The starting design is a nanobody that lays all three CDR loops against an Actinomycetes pyridoxamine 5'-phosphate oxidase N-terminal domain-containing protein, covering several strands and a neighbouring helix.

Target: MELTGMDSGSHGVAIRMNSPRDDLDPDLLRIVADHQESILITLRRDGRPQSSNVIHLWEPETASALISVTAPRAKSRNVERDPRVSLHVLGDGFFSAYAVAEGTGTLSPVAAAPDDPTVDLLVDWYRAFRNEDHPDWDDYRAAMVREQRRLLRVRVERVYGMTRLPR

Starting binder: QVQLVETGGGLVQPGGSLRLSCTASGFTGILGYDTWYRQAPGKQRELVAVIRLSDGKTNYTDSVRGRFTISRDNTKNMVYLQMNSLKPEDTAVYYCNVGLHDSWGQGTQVTVSS

Computed backbone of the complex, before any changes:
Amino acid sequence: MELTGMDSGSHGVAIRMNSPRDDLDPDLLRIVADHQESILITLRRDGRPQSSNVIHLWEPETASALISVTAPRAKSRNVERDPRVSLHVLGDGFFSAYAVAEGTGTLSPVAAAPDDPTVDLLVDWYRAFRNEDHPDWDDYRAAMVREQRRLLRVRVERVYGMTRLPR
Amino acid sequence: QVQLVETGGGLVQPGGSLRLSCTASGFTGILGYDTWYRQAPGKQRELVAVIRLSDGKTNYTDSVRGRFTISRDNTKNMVYLQMNSLKPEDTAVYYCNVGLHDSWGQGTQVTVSS
């Protein structure tokens, strides 16, 4: 679904990426940025939420979360049909802090060959997530194809939750 | 401010060439790639070519490798797709994108027919 109503002289990608997100609570975004384990909530065909555990990587330049998913799994199929998603991120204590990021999900193509562009994206995701190279990139690339991996990008539109006091 | 606007499409005979252009952002981040996609009627949008903003590394889907070349002019924030040896199977609306973003331009139609 395209966003209608954008200024004719602007690019949504470039303008949104360069504009401060004054409408998003920075303390809640810090919870999203500081943690990599989260619960992704997607919508089934009948509208029922489906949740699953994911690893997310925060991309602050775009206010987006990047998640490696498998195409046969329900979360990938749900997002293809309905791109509305939520990401529930726990802070340091279950009862003290959490953030829920609501947004629009966009899926890469599914990894189809070890040297295809999707696998290049998955390599870059891994390197950023681990802050190091994989010990065997050939094996990693083969696994991405075997697992039918793809990237999910969640552009955050709203965040809510409970902030914790600064330490 | 820069809008994603694809230009350069048209009608061409098999074996011909076209050069597509797109205004591109100065995006930085983990998915810092400029990307060309295409979509034929009744088919899913497919990735065609990528160029990584950090170092200019390129990659292509197998069906266009060796025939298409993606490039970028960093000073003008423009991305290009040079399409050579065009085939009827390349007929599609071509779209540019950056960083797997959820917004798309209108695209530019490429038609390869005799």
């Amino acid at each position: 679904m395209e966003l209608t109503g954008m200024d004719s002289g602007s690019h949504g990608v470039a303008i949104r990426m360069n504009s401060p997100r004054d409408d998003l609570d920075p303390d809640l975004l810090r919870i999203v940025a500081d943690h990599q384990e989260s619960i992704l909530i997607t919508l089934r065909r009948d509208g029922r939420p489906q949740s699953s555990n994911v690893i997310h990587l925060w991309e602050p330049e775009t206010a987006s979360a990047l998640i490696s998913v498998t195409a046969p799994r329900a979360k990938s199929r749900n997002v293809e049909r309905d791109p509305r998603v939520s990401l529930h991120v726990l802070g340091d204590g279950f009862f003290s802090a959490y953030a829920v990021a609501e947004g629009t999900g966009t899926l890469s193509p599914v990894a189809a060959a070890p040297d295809d562009p999707t696998v290049d994206l998955l390599v870059d995701w891994y390197r950023a997530f681990r802050n190091e190279d994989h010990p065997d990139w050939d094996d990693y690339r083969a696994a991405m194809v075997r697992e039918q991996r793809r990237l999910l990008r969640v552009r955050v539109e709203r965040v809510y939750g409970m902030t914790r006091l600064p330490r | 401010q820069v809008q994603l606007v694809e230009t350069g499409g048209g009608l061409v005979q098999p074996g011909g060439s076209l050069r597509l252009s797109c205004t591109a952002s100065g995006f930085t981040g983990i998915l810092g790639y400029d990307t060309w996609y295409r979509q034929a009627p009744g088919k899913q949008r497919e990735l065609v070519a990528v160029i990584r903003l950090s170092d200019g590394k390129t990659n292509y889907t197998d069906s266009v490798r060796g025939r298409f070349t993606i490039s970028r002019d960093n000073t003008k924030n423009m991305v290009y797709l040079q399409m050579n040896s065009l085939k009827p199977e390349d007929t599609a609306v071509y779209y540019c994108n950056v960083g797997l973003h959820d917004s798309w331009g209108q695209g530019t139609q490429v038609t390869v027919s005799s």

Numbering is sequential along each chain, with no antibody scheme. In CDR1, Ile30 and Leu31 sit on a hydrophobic patch around target Leu66. In CDR2, Val50 and Asn59 meet target Pro117, while Arg52 and Lys57 pair with target Asp124 and Asp120. In CDR3, Leu100 rests on target Arg153 and Asp102 pairs with target Arg155. All structures and binding effects here are computed estimates, untested by experiment.

Round 1. Does swapping Phe27 to Ile, Leu100 to Tyr and Ser103 to Gly leave binding unchanged?

Result: No, predicted binding drops sharply. Phe27 lay on target Thr62, Leu100 lay on target Ser108 and Arg153, and Ser103 grazed target Val13. The variant has no reliable placement, and no single swap can be blamed.

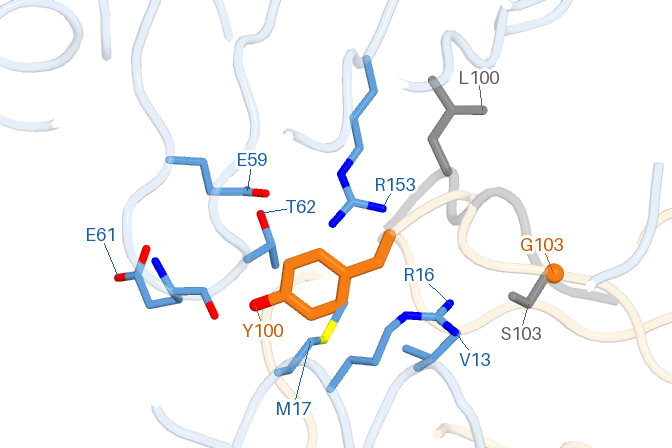
Leu100 to Tyr and Ser103 to Gly on the earlier pose, with old side chains gray, new ones orange and target residues, including Val13 and Arg153, blue. The close-ups each come from a single predicted structure, whose polar contacts are dashed; some don't hold up in repeat predictions, and the text doesn't count them.

Round 2. Is Gly99 to His harmful or helpful to the complex?

Result: Very harmful, as modelled. This CDR3 glycine made a backbone hydrogen bond to target Arg153. With histidine the pose is uncertain, so contacts cannot explain the loss.

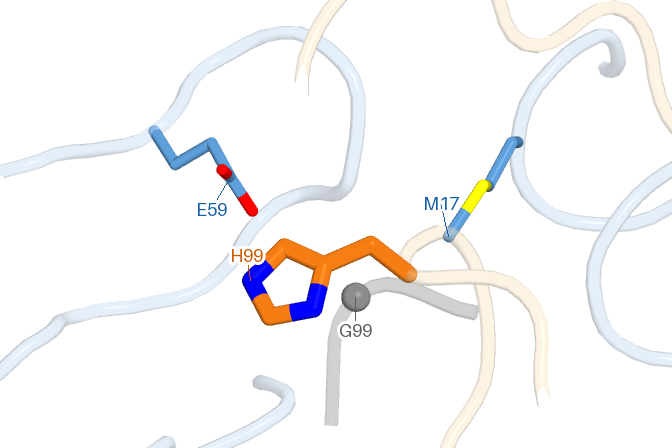
Gly99 to His on the earlier pose, with target Met17 and Glu59.

Round 3. Is the nanobody a worse binder than the running best after Asp102 to His?

Result: Yes, it is predicted to bind far worse. Aspartate formed a salt bridge with target Arg155, which a mostly neutral histidine is unlikely to keep. No dependable pose emerges to confirm this.

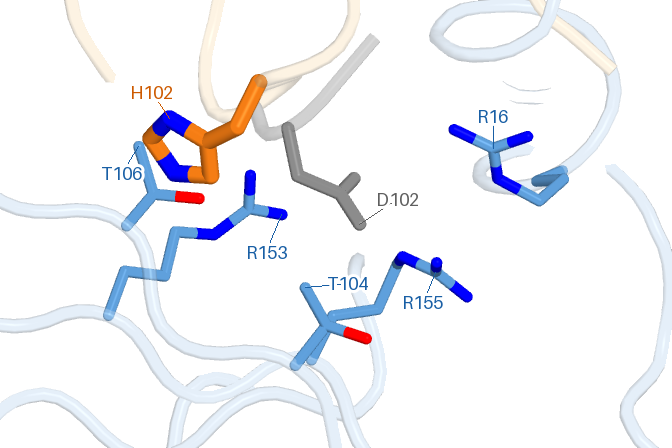
Asp102 to His on the earlier pose, with target Thr104 and Arg155.

Round 4. Plainly, does Leu31 to Tyr help or harm binding?

Result: It greatly harms predicted binding. Leucine nestled among target Leu66, Leu121 and Leu151. Burying a hydroxyl there may be costly, although the variant's placement is unresolved.

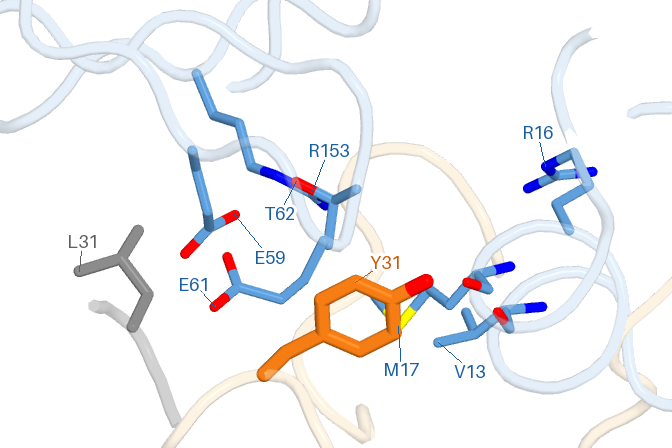
Leu31 to Tyr on the earlier pose, with target Glu59 and Arg153.

Round 5. What are Leu31 to Phe, Leu53 to Ser and Gly99 to Leu likely to do to binding?

Result: Likely enhance it, and this becomes the running best. In a shifted pose, Phe31 keeps target Leu66 and Leu151 and trades Leu121 for Asp124 and Trp125. Leu99 loses the backbone bond to target Arg153 but covers Leu121. CDR2 position 53 makes no lasting contact either way. Fuller hydrophobic packing may explain the gain, but no swap is isolated.

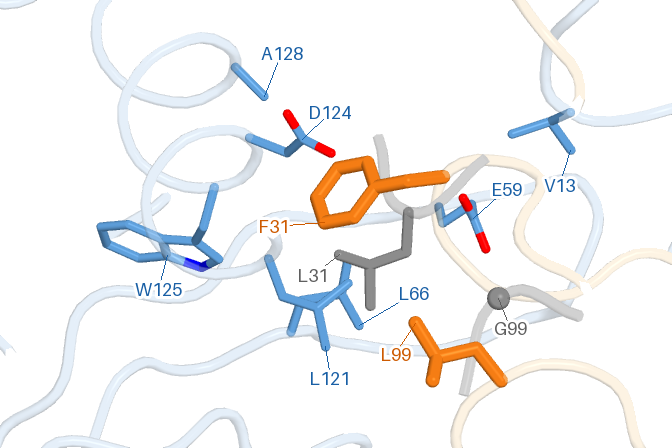
Leu31 to Phe and Gly99 to Leu, with target Leu66, Leu121 and Trp125.

Round 6. Do Ile30 to Ser, His101 to Ser and Asp102 to Glu compromise binding relative to the running best?

Result: Yes, severely, by prediction. The pose moves, and Ser30 hydrogen-bonds to target Glu61 but gives up packing against Leu66. Glu102 loses the salt bridge to target Arg155, while CDR3 position 101 stays peripheral. Either loss could matter.

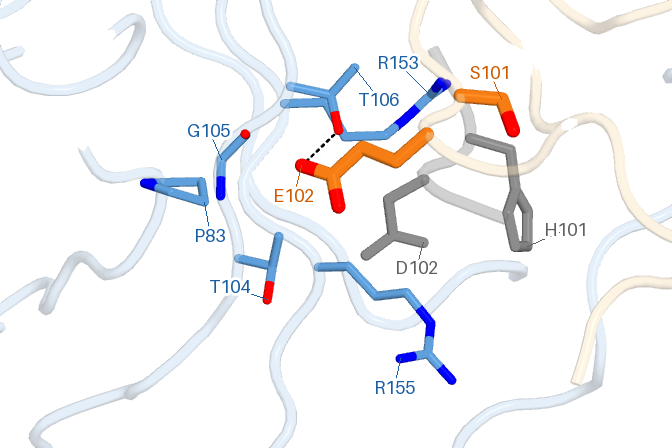
Asp102 to Glu and His101 to Ser, with target Thr106 and Arg155.

Round 7. Does swapping Phe27 to Tyr, Gly32 to Ser and Val50 to Ser leave binding unchanged?

Result: No, computed binding goes down. Tyr27 reaches target Thr62 and position 32 remains unengaged. As the binder shifts, Ser50 only brushes target Pro117, and framework Leu47 leaves it too. Uncovering that nonpolar ring may contribute.

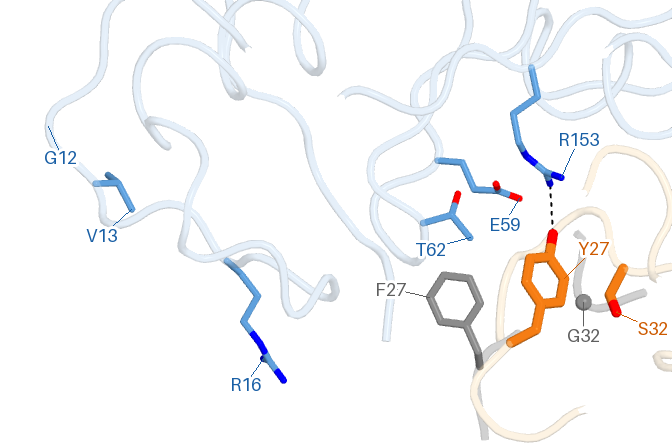
Phe27 to Tyr and Gly32 to Ser, with target Glu59 and Thr62.

Round 8. Is His101 to Asn harmful or helpful to the complex?

Result: Helpful, as modelled, and the swap is kept. Histidine skimmed target Thr106 and Arg153, whereas the smaller amide hydrogen-bonds to target Asn18. The pose adjusts, bringing binder Leu4, Val5 and Phe27 onto target Ile15, Val13 and Met17, which may also help.

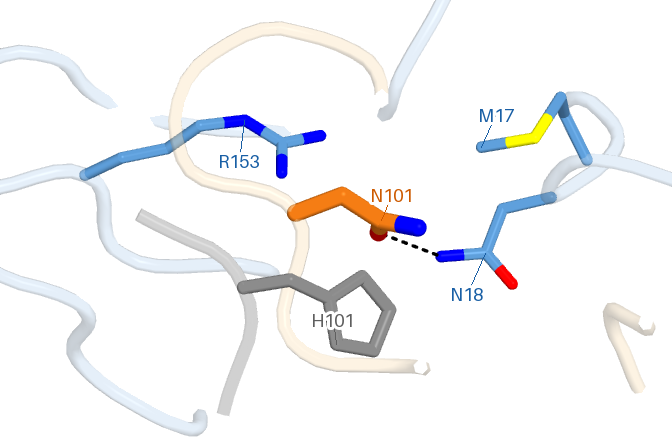
His101 to Asn, with target Met17, Asn18 and Arg153.

Round 9. Is the nanobody a worse binder than the running best after Asp102 to Glu alone?

Result: Yes, it is expected to bind far worse. The longer acid retains the salt bridge to target Arg155 and adds a hydrogen bond to Asn18. Binder Asp62 nears the like-charged target Asp115, but the contacts hardly explain so large a loss.

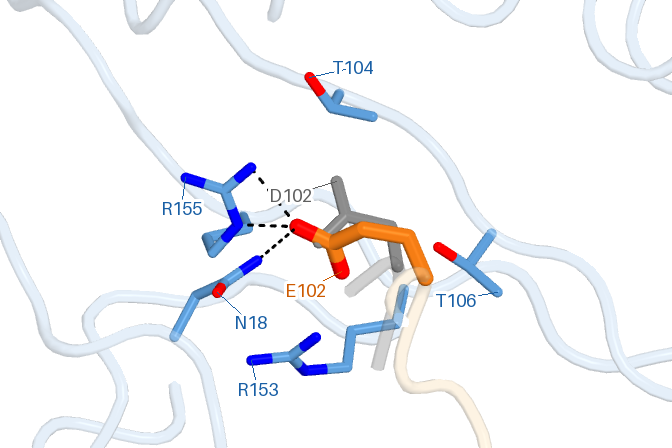
Asp102 to Glu, with target Asn18 and Arg155.

Round 10. Does Leu100 to Lys help or harm binding?

Result: It badly harms predicted binding. Leucine lay across target Thr106, Ser108, Leu151 and Arg153. A positive charge probably suits neither the leucine nor the arginine on that surface, though no trustworthy pose is found.

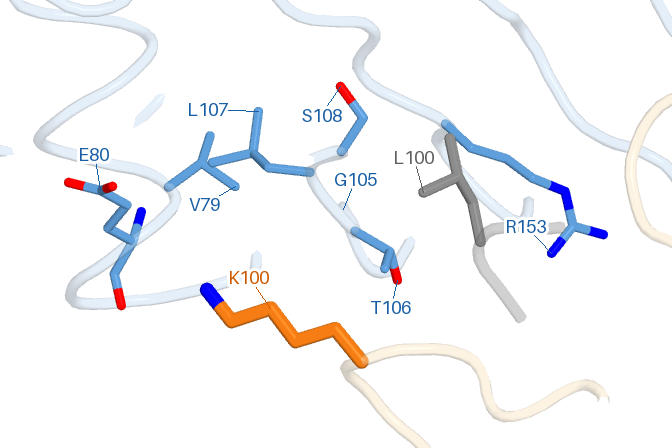
Leu100 to Lys on the earlier pose, with target Thr106, Ser108 and Arg153.

Round 11. What are Ile30 to Ser, Phe31 to Ser and Asn101 to Thr likely to do to binding?

Result: Likely diminish it greatly. The two CDR1 residues covered target Leu66, Trp125 and Leu151, and Asn101 bonded to target Asn18. Small polar serines would plausibly leave the hydrophobic patch bare, but the pose is unsettled and the swaps cannot be separated.

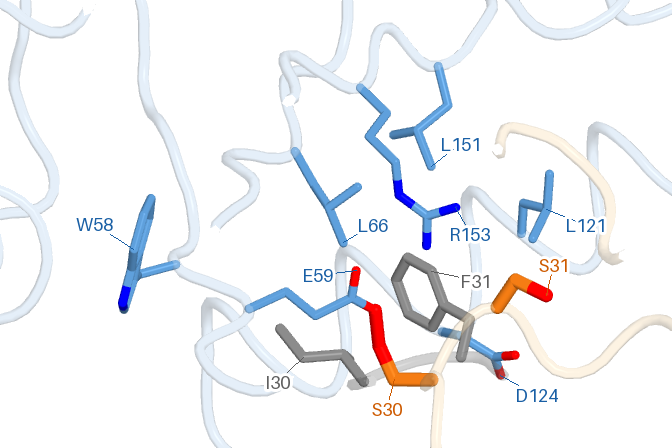
Phe31 to Ser and Ile30 to Ser, with target Leu66, Leu121 and Leu151.

Round 12. Does Ile30 to Arg compromise binding relative to the running best?

Result: Yes, heavily, in the prediction. Arginine hydrogen-bonds to the backbone of target Trp58 and lies along Glu59, but abandons Leu66. The shifted binder also loses target Val13, Ile15 and Met17. The polar gain apparently cannot replace that packing.

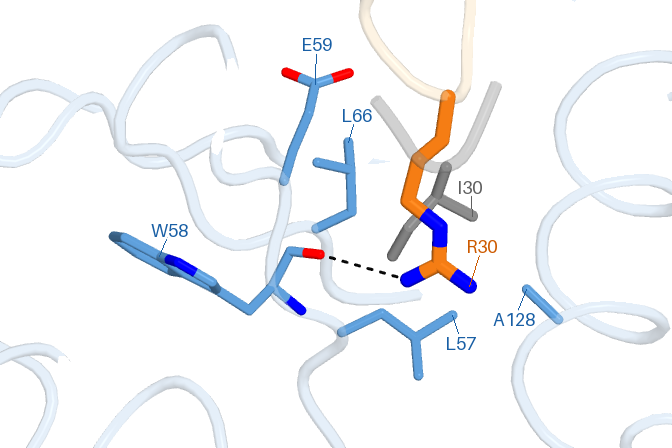
Ile30 to Arg, with target Trp58, Glu59 and Leu66.

Round 13. Does Asp102 to Leu leave binding unchanged?

Result: No, modelled binding falls. Leucine leans on target Thr104 and Arg155 without a salt bridge, and the binder slips off target Val13 and Ile15. Since glutamate also does poorly, aspartate's advantage probably involves its short reach as well as its charge.

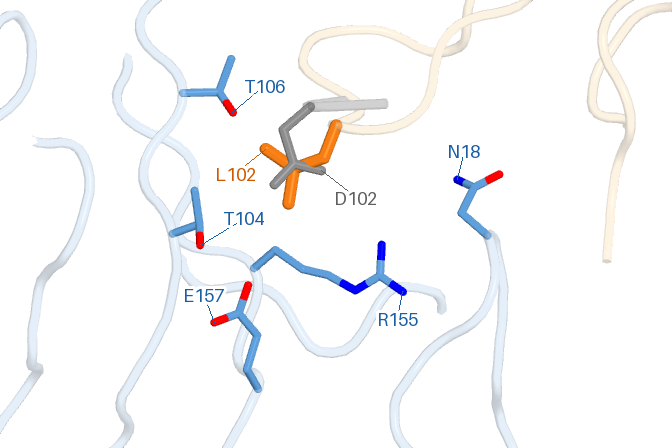
Asp102 to Leu, with target Thr104 and Arg155.

Round 14. Is Asn59 to Trp harmful or helpful to the complex?

Result: Helpful, by prediction, and it joins the running best. Asparagine hydrogen-bonded to target Asp120 and the backbone of Asp115 and Asp116. Tryptophan keeps only the contact with target Pro117, whose ring may suit a broad aromatic face. In the new pose, Phe31 gains target Leu57 and Ala128 and Tyr33 bonds to the backbone of target Asp120, while the packing gained in round 8 disappears.

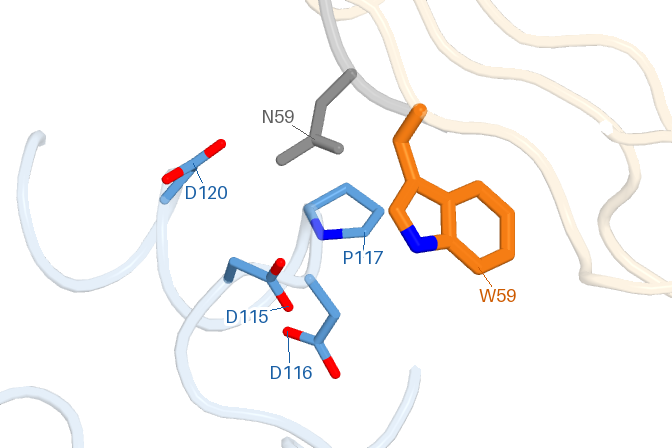
Asn59 to Trp, with target Asp115, Pro117 and Asp120.

Round 15. Is the nanobody a worse binder than the running best after Trp59 to Leu?

Result: Yes, its computed binding is far weaker. Leucine still meets target Pro117 and adds Asp116, suggesting that nonpolar contact alone cannot replace the flat indole.

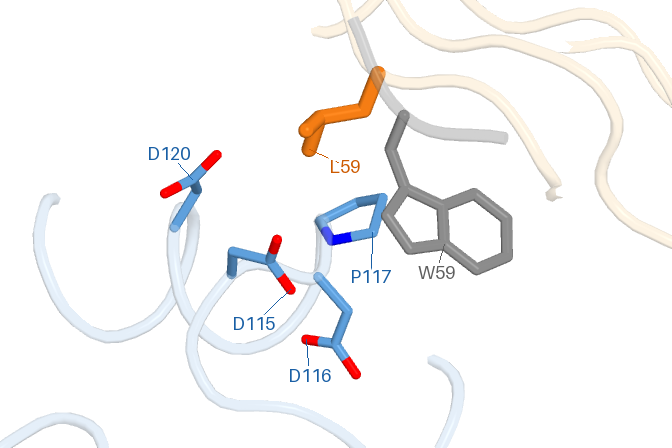
Trp59 to Leu, with target Asp116 and Pro117.

Round 16. Put simply, does Trp59 to Met help or harm binding?

Result: It greatly harms expected binding. Methionine also touches target Asp116 and Pro117, but the pose moves and binder Lys57 stops packing against target Asp120. A flexible chain may brace CDR2 less well than a rigid ring.

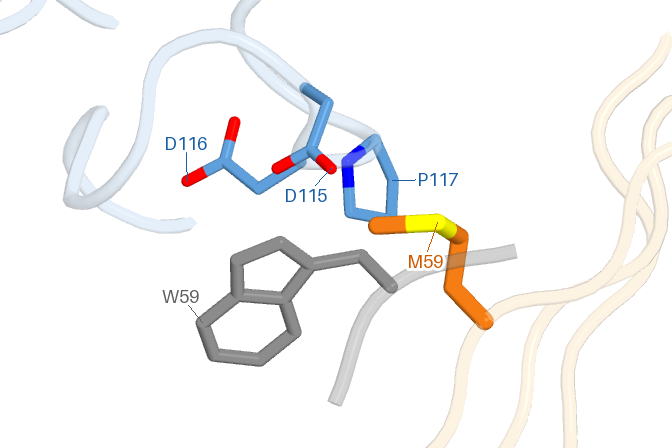
Trp59 to Met, with target Asp116 and Pro117.

Round 17. What are Thr28 to Ile, Tyr33 to Ser and Leu99 to Tyr likely to do to binding?

Result: Likely diminish it sharply. Tyr99 gains packing around target Pro109 and a hydrogen bond to Thr118, while position 28 stays marginal. However, Ser33 loses tyrosine's hydrogen bonds to target Asp120, Leu121 and Asp124, and Ile30 shifts off target Leu66. These CDR1 losses may outweigh the gains.

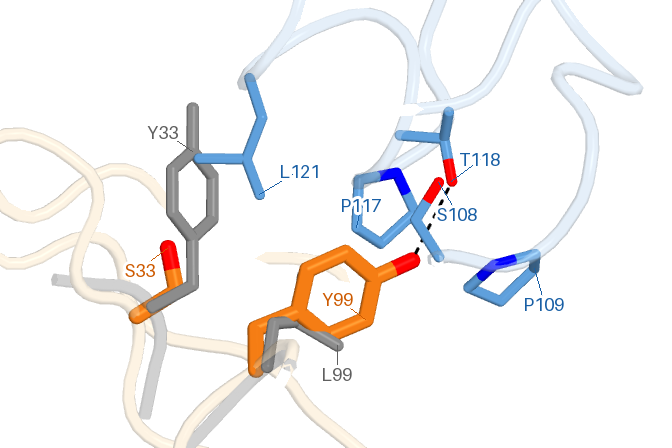
Leu99 to Tyr and Tyr33 to Ser, with the old binder laid onto the new pose beside target Pro109, Thr118 and Leu121.

The best design overall comes from round 14 and is predicted to bind far better than the start, with a confidently modelled interface. It carries Leu31 to Phe, Leu53 to Ser, Asn59 to Trp, Gly99 to Leu and His101 to Asn.

Final binder: QVQLVETGGGLVQPGGSLRLSCTASGFTGIFGYDTWYRQAPGKQRELVAVIRSSDGKTWYTDSVRGRFTISRDNTKNMVYLQMNSLKPEDTAVYYCNVLLNDSWGQGTQVTVSS

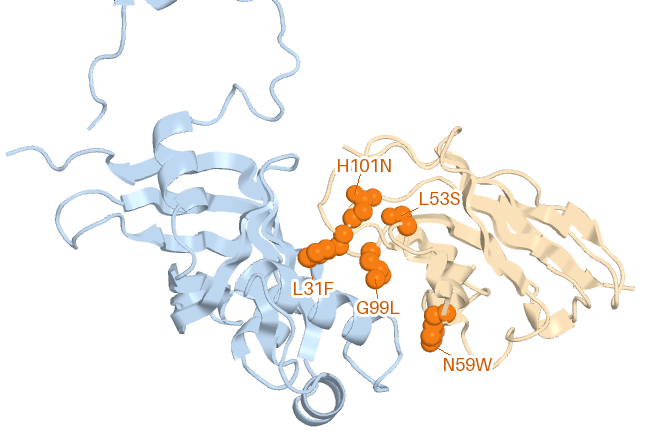
The final complex, with the target pale blue, the binder pale orange and side chains that differ from the start as orange spheres.

For this target, the predictions favor hydrophobic Ile30 and Phe31 over target Leu57, Leu66 and Trp125, and Leu100 against target Leu151 and Arg153. They favor Val50 and the large aromatic Trp59 on target Pro117. Along the helix, Tyr33, Arg52 and Lys57 supply hydrogen bonds and positive charge to target Asp120 and Asp124, though none is tested alone. Opposite target Arg155, short, acidic Asp102 is preferred. Asparagine beats histidine at binder position 101, although its hydrogen bond is absent from the final interface.

On the binder, the predictions disfavor polar or charged replacements at 30, 31 and 100, including tyrosine at 31. They also disfavor histidine at 99, leucine or methionine at 59, and every replacement tried at 102, even glutamate.